Mutational analysis of a minibinder against a spore cortex-lytic protein

The target is a spore cortex-lytic protein from Eubacteriales.

Target sequence: MASIGTIMLRVYTSRAQLPVLGATVAVTQKSGGGRHTLLAVRTTDENGRIAPVRVATPDPAASESPGTPTPFASCDVWVEAPGYEMLYLENMQVFPNTETLQEVDLTPLPEQAPPASRGETVNVTPQEL

Starting binder sequence: SEEELKELFRLVRRIARKIKKMQEEGEDPLSPESIKKLGVPEDKIRIARFIAKIMERLPLDLDEMPPTEEAAIELLAAANQ

Predicted structure:
């Protein structure tokens, strides 16, 4: 028996708290034996949001005994965008019948600013006449 | 929609394998030549390269037809029986 939880993600740049359009998001899950399963791939919209990801979770009825914690599914989330370091969020907990909003901040790549081009600028002949 | 997600997943799975092989051979998957060879929009190539990067770090299973989110839920339920 299984239930469904939902991952909702928003991606920002850490410096300006601006949403990141076009970031790529992958949701994976550890599946035993050191293997991983790809659950979903998304891209962020103009507000830094993805289409929600639905994830199978344990049935909450299976853990209604007093003193037992609410069961959850564990997922890993990967985020990248051009010019930013790849973000890895390990062991995100997804609870049944719950929408989990996760906000993440991307850090600019430290090597993203090469020296100015050594291209030569030549003065073009002025347009006359 | 679920149909659009299935199509995206199939495309990404197919392209990610090609990109992983290209990278193993020292090719740049985002070069103009590679974009023409792959025959898909650049944004899809960026997604597939991202998946290939993940595959370099851990054993990611792309050999099975990935289920929809709902089908993944059914598989997990069956595995717990």
């Amino acid at each position: 028996m299984a239930s469904i939880g939902t991952i909702m993600l928003r991606v920002y740049t850490s410096r300006a708290q601006l949403p990141v359009l076009g970031a790529t998001v992958a949701v994976t899950q550890k599946s035993g034996g050191g293997r991983h399963t790809l659950l979903a791939v998304r891209t962020t919209d103009e507000n830094g949001r993805i289409a929600p990801v639905r994830v199978a979770t344990p049935d909450p009825a299976a853990s209604e005994s007093p003193g037992t914690p609410t069961p959850f599914a564990s997922c890993d989330v990967w985020v990248e965008a051009p010019g930013y370091e790849m973000l890895y969020l390990e062991n995100m907990q997804v609870f049944p019948n719950t929408e989990t909003l996760q906000e993440v901040d991307l850090t600019p790549l430290p090597e993203q600013a090469p020296p100015a081009s050594r291209g030569e600028t030549v003065n073009v002949t002025p347009q006359e006449l | 929609s679920e149909e659009e997600l299935k199509e995206l997943f199939r495309l990404v799975r197919r392209i990610a394998r090609k990109i992983k092989k290209m990278q193993e051979e020292g090719e740049d998957p985002l070069s103009p030549e590679s974009i023409k060879k792959l025959g898909v929009p650049e944004d899809k190539i960026r997604i597939a390269r991202f998946i290939a990067k993940i595959m370099e770090r851990l054993p990611l299973d792309l050999d099975e037809m990935p289920p929809t989110e709902e089908a993944a839920i059914e598989l997990l339920a069956a595995a717990n029986q």

All structures and effects on binding described here are computed in silico, not measured.

Trial 1 makes the mutation I47V in binder helix 3, where isoleucine rests against target T24 and T43. Predicted affinity is higher, and the variant becomes the baseline, the design on which further mutations are made. Valine only grazes T24, but the binder shifts and gains contacts with target A40, V41 and P82 while losing some around L38. The smaller side chain may permit a better overall fit.

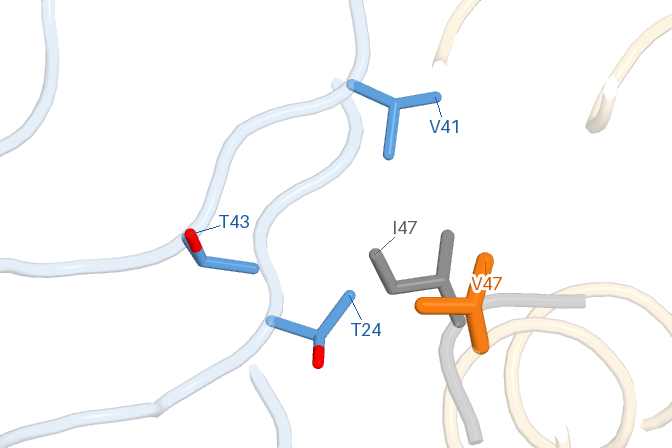
I47V near target T24, V41 and T43, with the old side chain gray, the new one orange and target residues blue. These views use one predicted model apiece and draw its polar contacts as dashes; some don't hold up in repeat predictions, and the text doesn't count them.

Trial 2 tests K53L/L60Y. Binder K53, in helix 3, forms a salt bridge with target E80 and touches M86, while loop residue L60 meets target H36. The pair is predicted to be severely damaging and is dropped. No reliable pose emerges, so contacts cannot show which mutation is responsible.

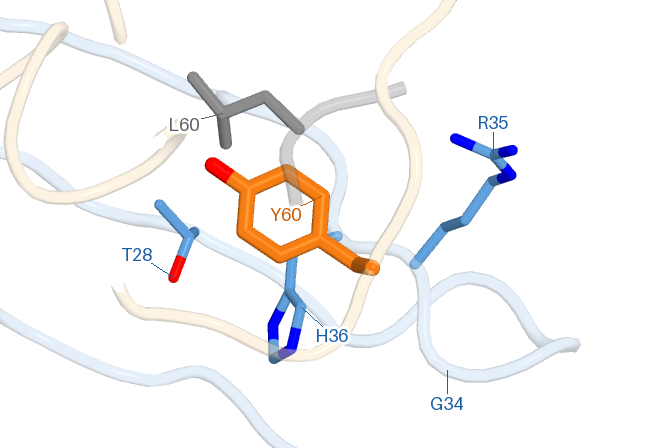
L60Y overlaid on the earlier pose, with target T28, G34, R35 and H36.

Trial 3 introduces V47Q at the valine that grazes target T24. The variant underperforms in silico, and valine stays. Glutamine touches target T24 and V41 and hydrogen-bonds to T43, but the binder moves, and its L5 and F9 lose their contacts. A longer side chain here seems to cost more elsewhere than it gains locally.

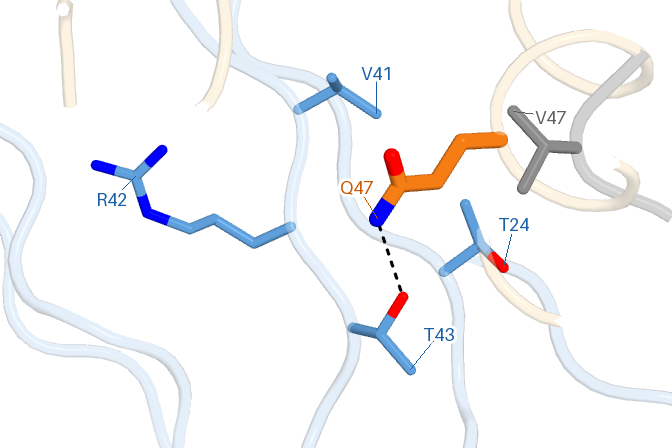
V47Q with target T24, V41, R42 and T43.

In trial 4, I54Y replaces a helix 3 isoleucine lying against target W78. Predicted affinity is far lower, and the mutation is discarded. The binder cannot be placed with confidence; one possibility is that tyrosine is too bulky for the space beside the tryptophan.

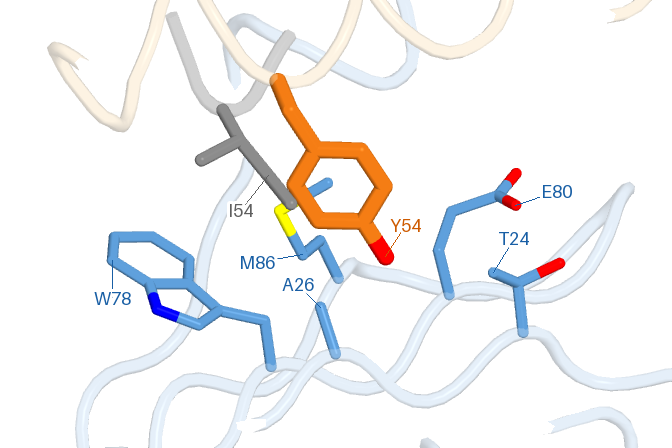
I54Y with target T24, A26, W78, E80 and M86.

Trial 5 makes F9V in helix 1, where phenylalanine contacts target L38 and A40. The change is predicted to be highly damaging and is not kept. Valine makes no lasting contact, the pose shifts, and contacts with target M86 and L39 disappear. A large side chain at position 9 may help hold the binder's orientation.

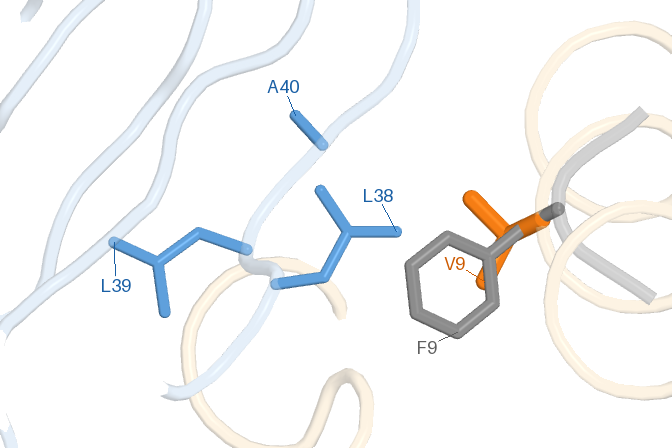
F9V with target L38, L39 and A40.

Trial 6 combines A16V/I73V. Binder A16, in helix 1, has no stable target contact, and I73, in helix 4, touches target R54. The pair is predicted to be tolerated, with no clear gain, so the baseline stands. V16 remains out of contact and V73 still reaches R54, which may explain the neutral result despite lost contacts with target L38 and L39.

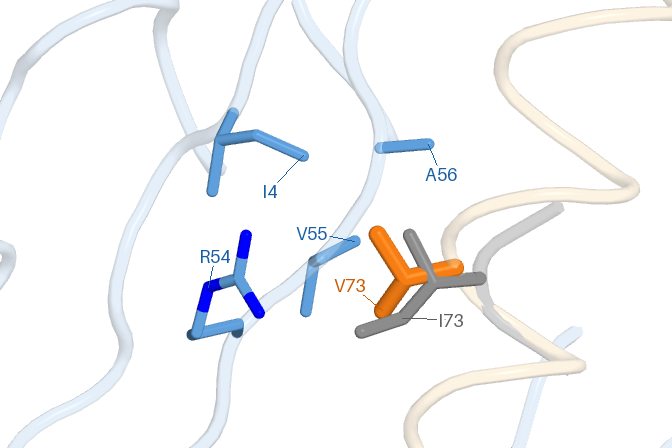
I73V with target I4, R54, V55 and A56.

Trial 7 tests F9N/E69Q/E70R. Binder F9 lies against target L38 and A40; in helix 4, E69 touches target A40 and forms a salt bridge with R42, while E70 has no regular partner. The variant underperforms badly in silico and is set aside. Its pose is uncertain. Losing the aromatic ring or the salt bridge could be responsible, but the effects are not separated.

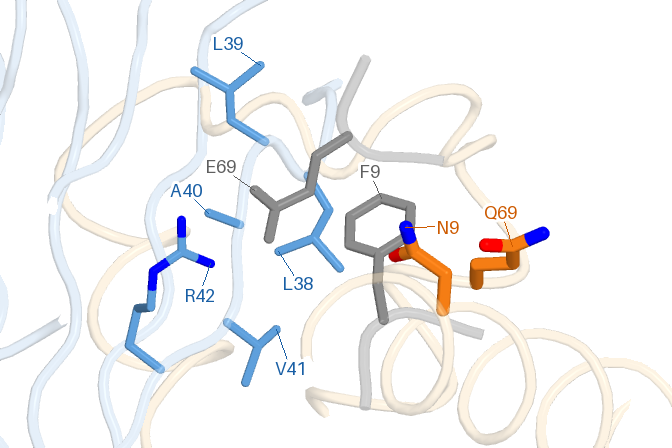
E69Q and F9N overlaid on the earlier pose, with target L38, L39, A40, V41 and R42.

Trial 8 introduces L5Y/K53I/P59L. Binder L5, in helix 1, touches target R42, K53 engages target E80 and M86, and loop residue P59 shares a backbone hydrogen bond with target H36. Predicted affinity is essentially unchanged, and the baseline is retained. Y5 adds target A51, and L59 adds target R35 while keeping the backbone bond. I53 loses the salt bridge, but binder R46 now pairs with target E80 and may compensate.

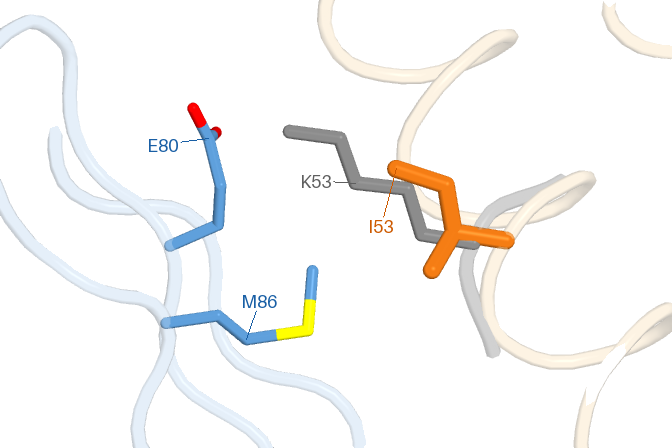
K53I with target E80 and M86.

In trial 9, L58V alters a loop leucine that contacts target H36 and W78. The mutation is predicted to be advantageous and joins the baseline. Valine keeps both partners, neighboring P59 gains target G34 and R35, and binder L76 trades target L39 for A56. The shorter, beta-branched side chain probably lets the loop settle closer to the target.

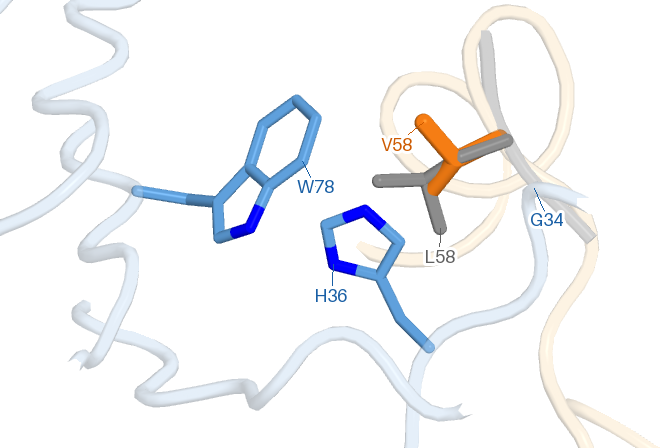
L58V with target G34, H36 and W78.

Trial 10 tests R46Q/N80L. Binder R46, in helix 3, touches target P82, and N80, in helix 4, only brushes target M1 and T57. The pair outperforms the baseline in silico and is carried forward. Q46 keeps P82, adds target T24 and hydrogen-bonds to the backbone of G22, while L80 lies against target A56, T57 and P58. Either the new hydrogen bond or the added nonpolar contact could supply the gain.

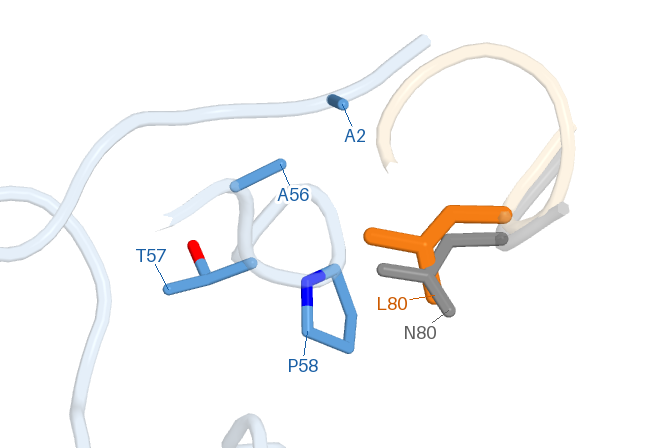
N80L with target A2, A56, T57 and P58.

Trial 11 makes L60Y alone, at the loop leucine touching target H36. Predicted affinity is lower, so leucine remains. Tyrosine contacts target G34 and R35 instead, and binder D61 no longer nestles against R35. The ring may disturb the loop's fit, and it may also have contributed to the result of trial 2.

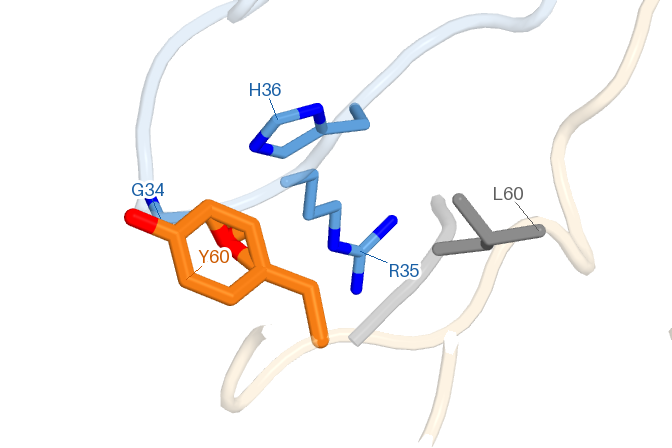
L60Y with target G34, R35 and H36, the old binder overlaid on the new pose.

Trial 12 combines V58L/A78E/L80N. Binder V58 touches target H36 and W78, A78 in helix 4 has no stable contact, and L80 covers target A56, T57 and P58. The set is predicted to be damaging and is dropped. L58 keeps both partners, but binder P59 loses target G34 and R35. N80 offers only a hydrogen bond to the backbone of target A56, and E78 stays out of contact. The two reversions are the likelier causes, though neither is isolated.

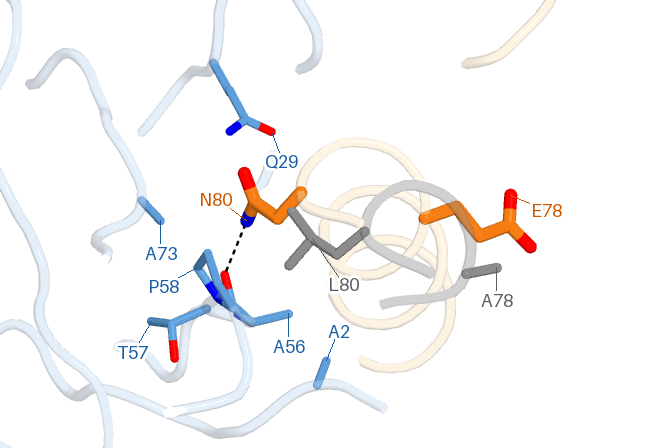
L80N and A78E with target A2, Q29, A56, T57, P58 and A73.

Trial 13 tests Q46R/V58L. Binder Q46 bonds to target G22 and touches T24 and P82, while V58 meets target H36 and W78. This variant underperforms in silico, leaving the baseline in place. R46 retains only P82, and although L58 keeps its partners, binder P59 again loses target G34 and R35. That recurrence supports a role for valine in seating the loop, but position 46 may also contribute.

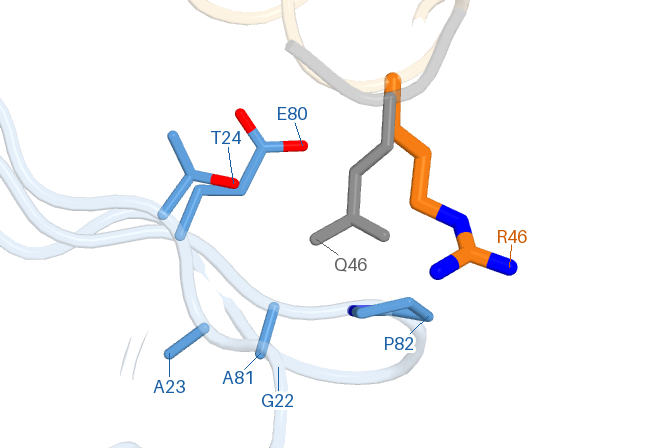
Q46R with target G22, T24, E80 and P82.

Trial 14 introduces F9Y/E27I/L76Q. Binder F9 contacts target L38 and A40, loop residue E27 has no lasting partner, and L76, in helix 4, touches target L39. Predicted affinity is higher, and all three enter the baseline. Q76 keeps L39 and adds target A56, Y9 only skims L39, and I27 remains out of contact. Binder L5 gains target A51, while E69 loses target A40. These mixed changes do not clearly explain the improvement.

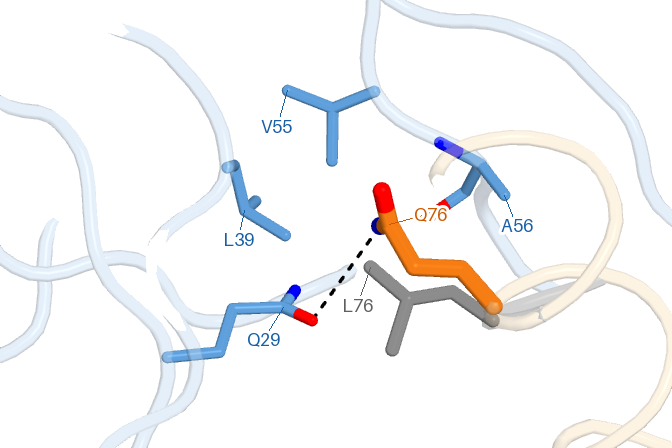
L76Q with target Q29, L39, V55 and A56.

In trial 15, L80W replaces the leucine lying against target A56, T57 and P58. The mutation is predicted to be tolerated but no better, and it is not adopted. Tryptophan keeps those partners, adds target A2 and A73 and hydrogen-bonds to the A56 backbone, while binder R57 loses target M86. Leucine may already capture most of what this patch offers.

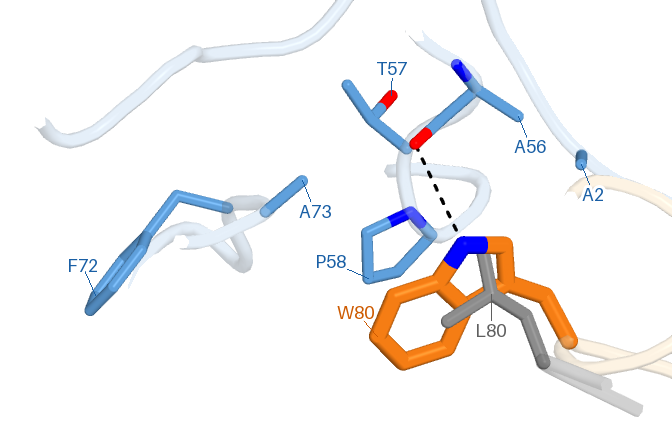
L80W with target A2, A56, T57, P58, F72 and A73.

Trial 16 tests L5D/Q46L/Q81I. Binder L5 touches target R42 and A51, Q46 engages target G22, T24 and P82, and terminal Q81 brushes target M1. The variant performs about as well as the baseline in silico and does not replace it. D5 loses A51 but forms a salt bridge with R42, L46 keeps only P82, and I81 still just reaches M1. The new charge pair may offset the lost G22 hydrogen bond, or that bond may matter little.

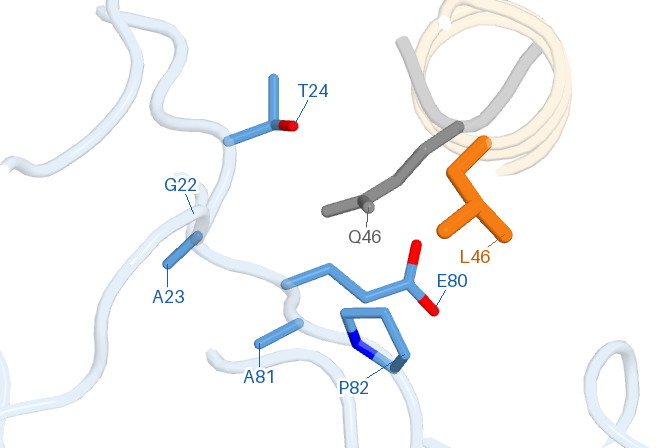
Q46L with target G22, T24, E80 and P82.

The best design overall is that of trial 14, which carries F9Y/E27I/R46Q/I47V/L58V/L76Q/N80L. Its predicted affinity is far higher than that of the starting binder, and its interface is modelled with confidence.

Final binder sequence: SEEELKELYRLVRRIARKIKKMQEEGIDPLSPESIKKLGVPEDKIQVARFIAKIMERVPLDLDEMPPTEEAAIELQAAALQ

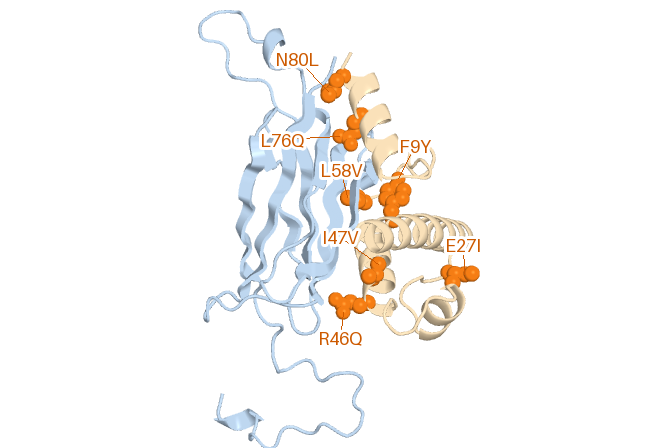
The final complex, with the target pale blue, the binder pale orange and the side chains that differ from the start as orange spheres.

The predictions favor a hydrophobic center on binder helix 3. F50, which is never varied, spans the target strands around T24 to A26 and W78 to E80, and aliphatic I54 sits against target W78. In the following loop, they favor valine at 58 and leucine at 60, alongside backbone hydrogen bonds from P59 and D61 to target H36. Binder K53, D61 and E69 complement the charges of target E80, R35 and R42, although K53 appears replaceable when another residue pairs with E80.

Around this center, the predictions favor a small side chain at binder position 47, an aromatic one at 9 and a hydrophobic one at 80, where leucine suffices. Glutamines at 46 and 76 are supported only in combination with other mutations. Changes to avoid are tyrosine at 54 or 60, a small residue at 9, and longer side chains at 47 or 58, even where they add local contacts.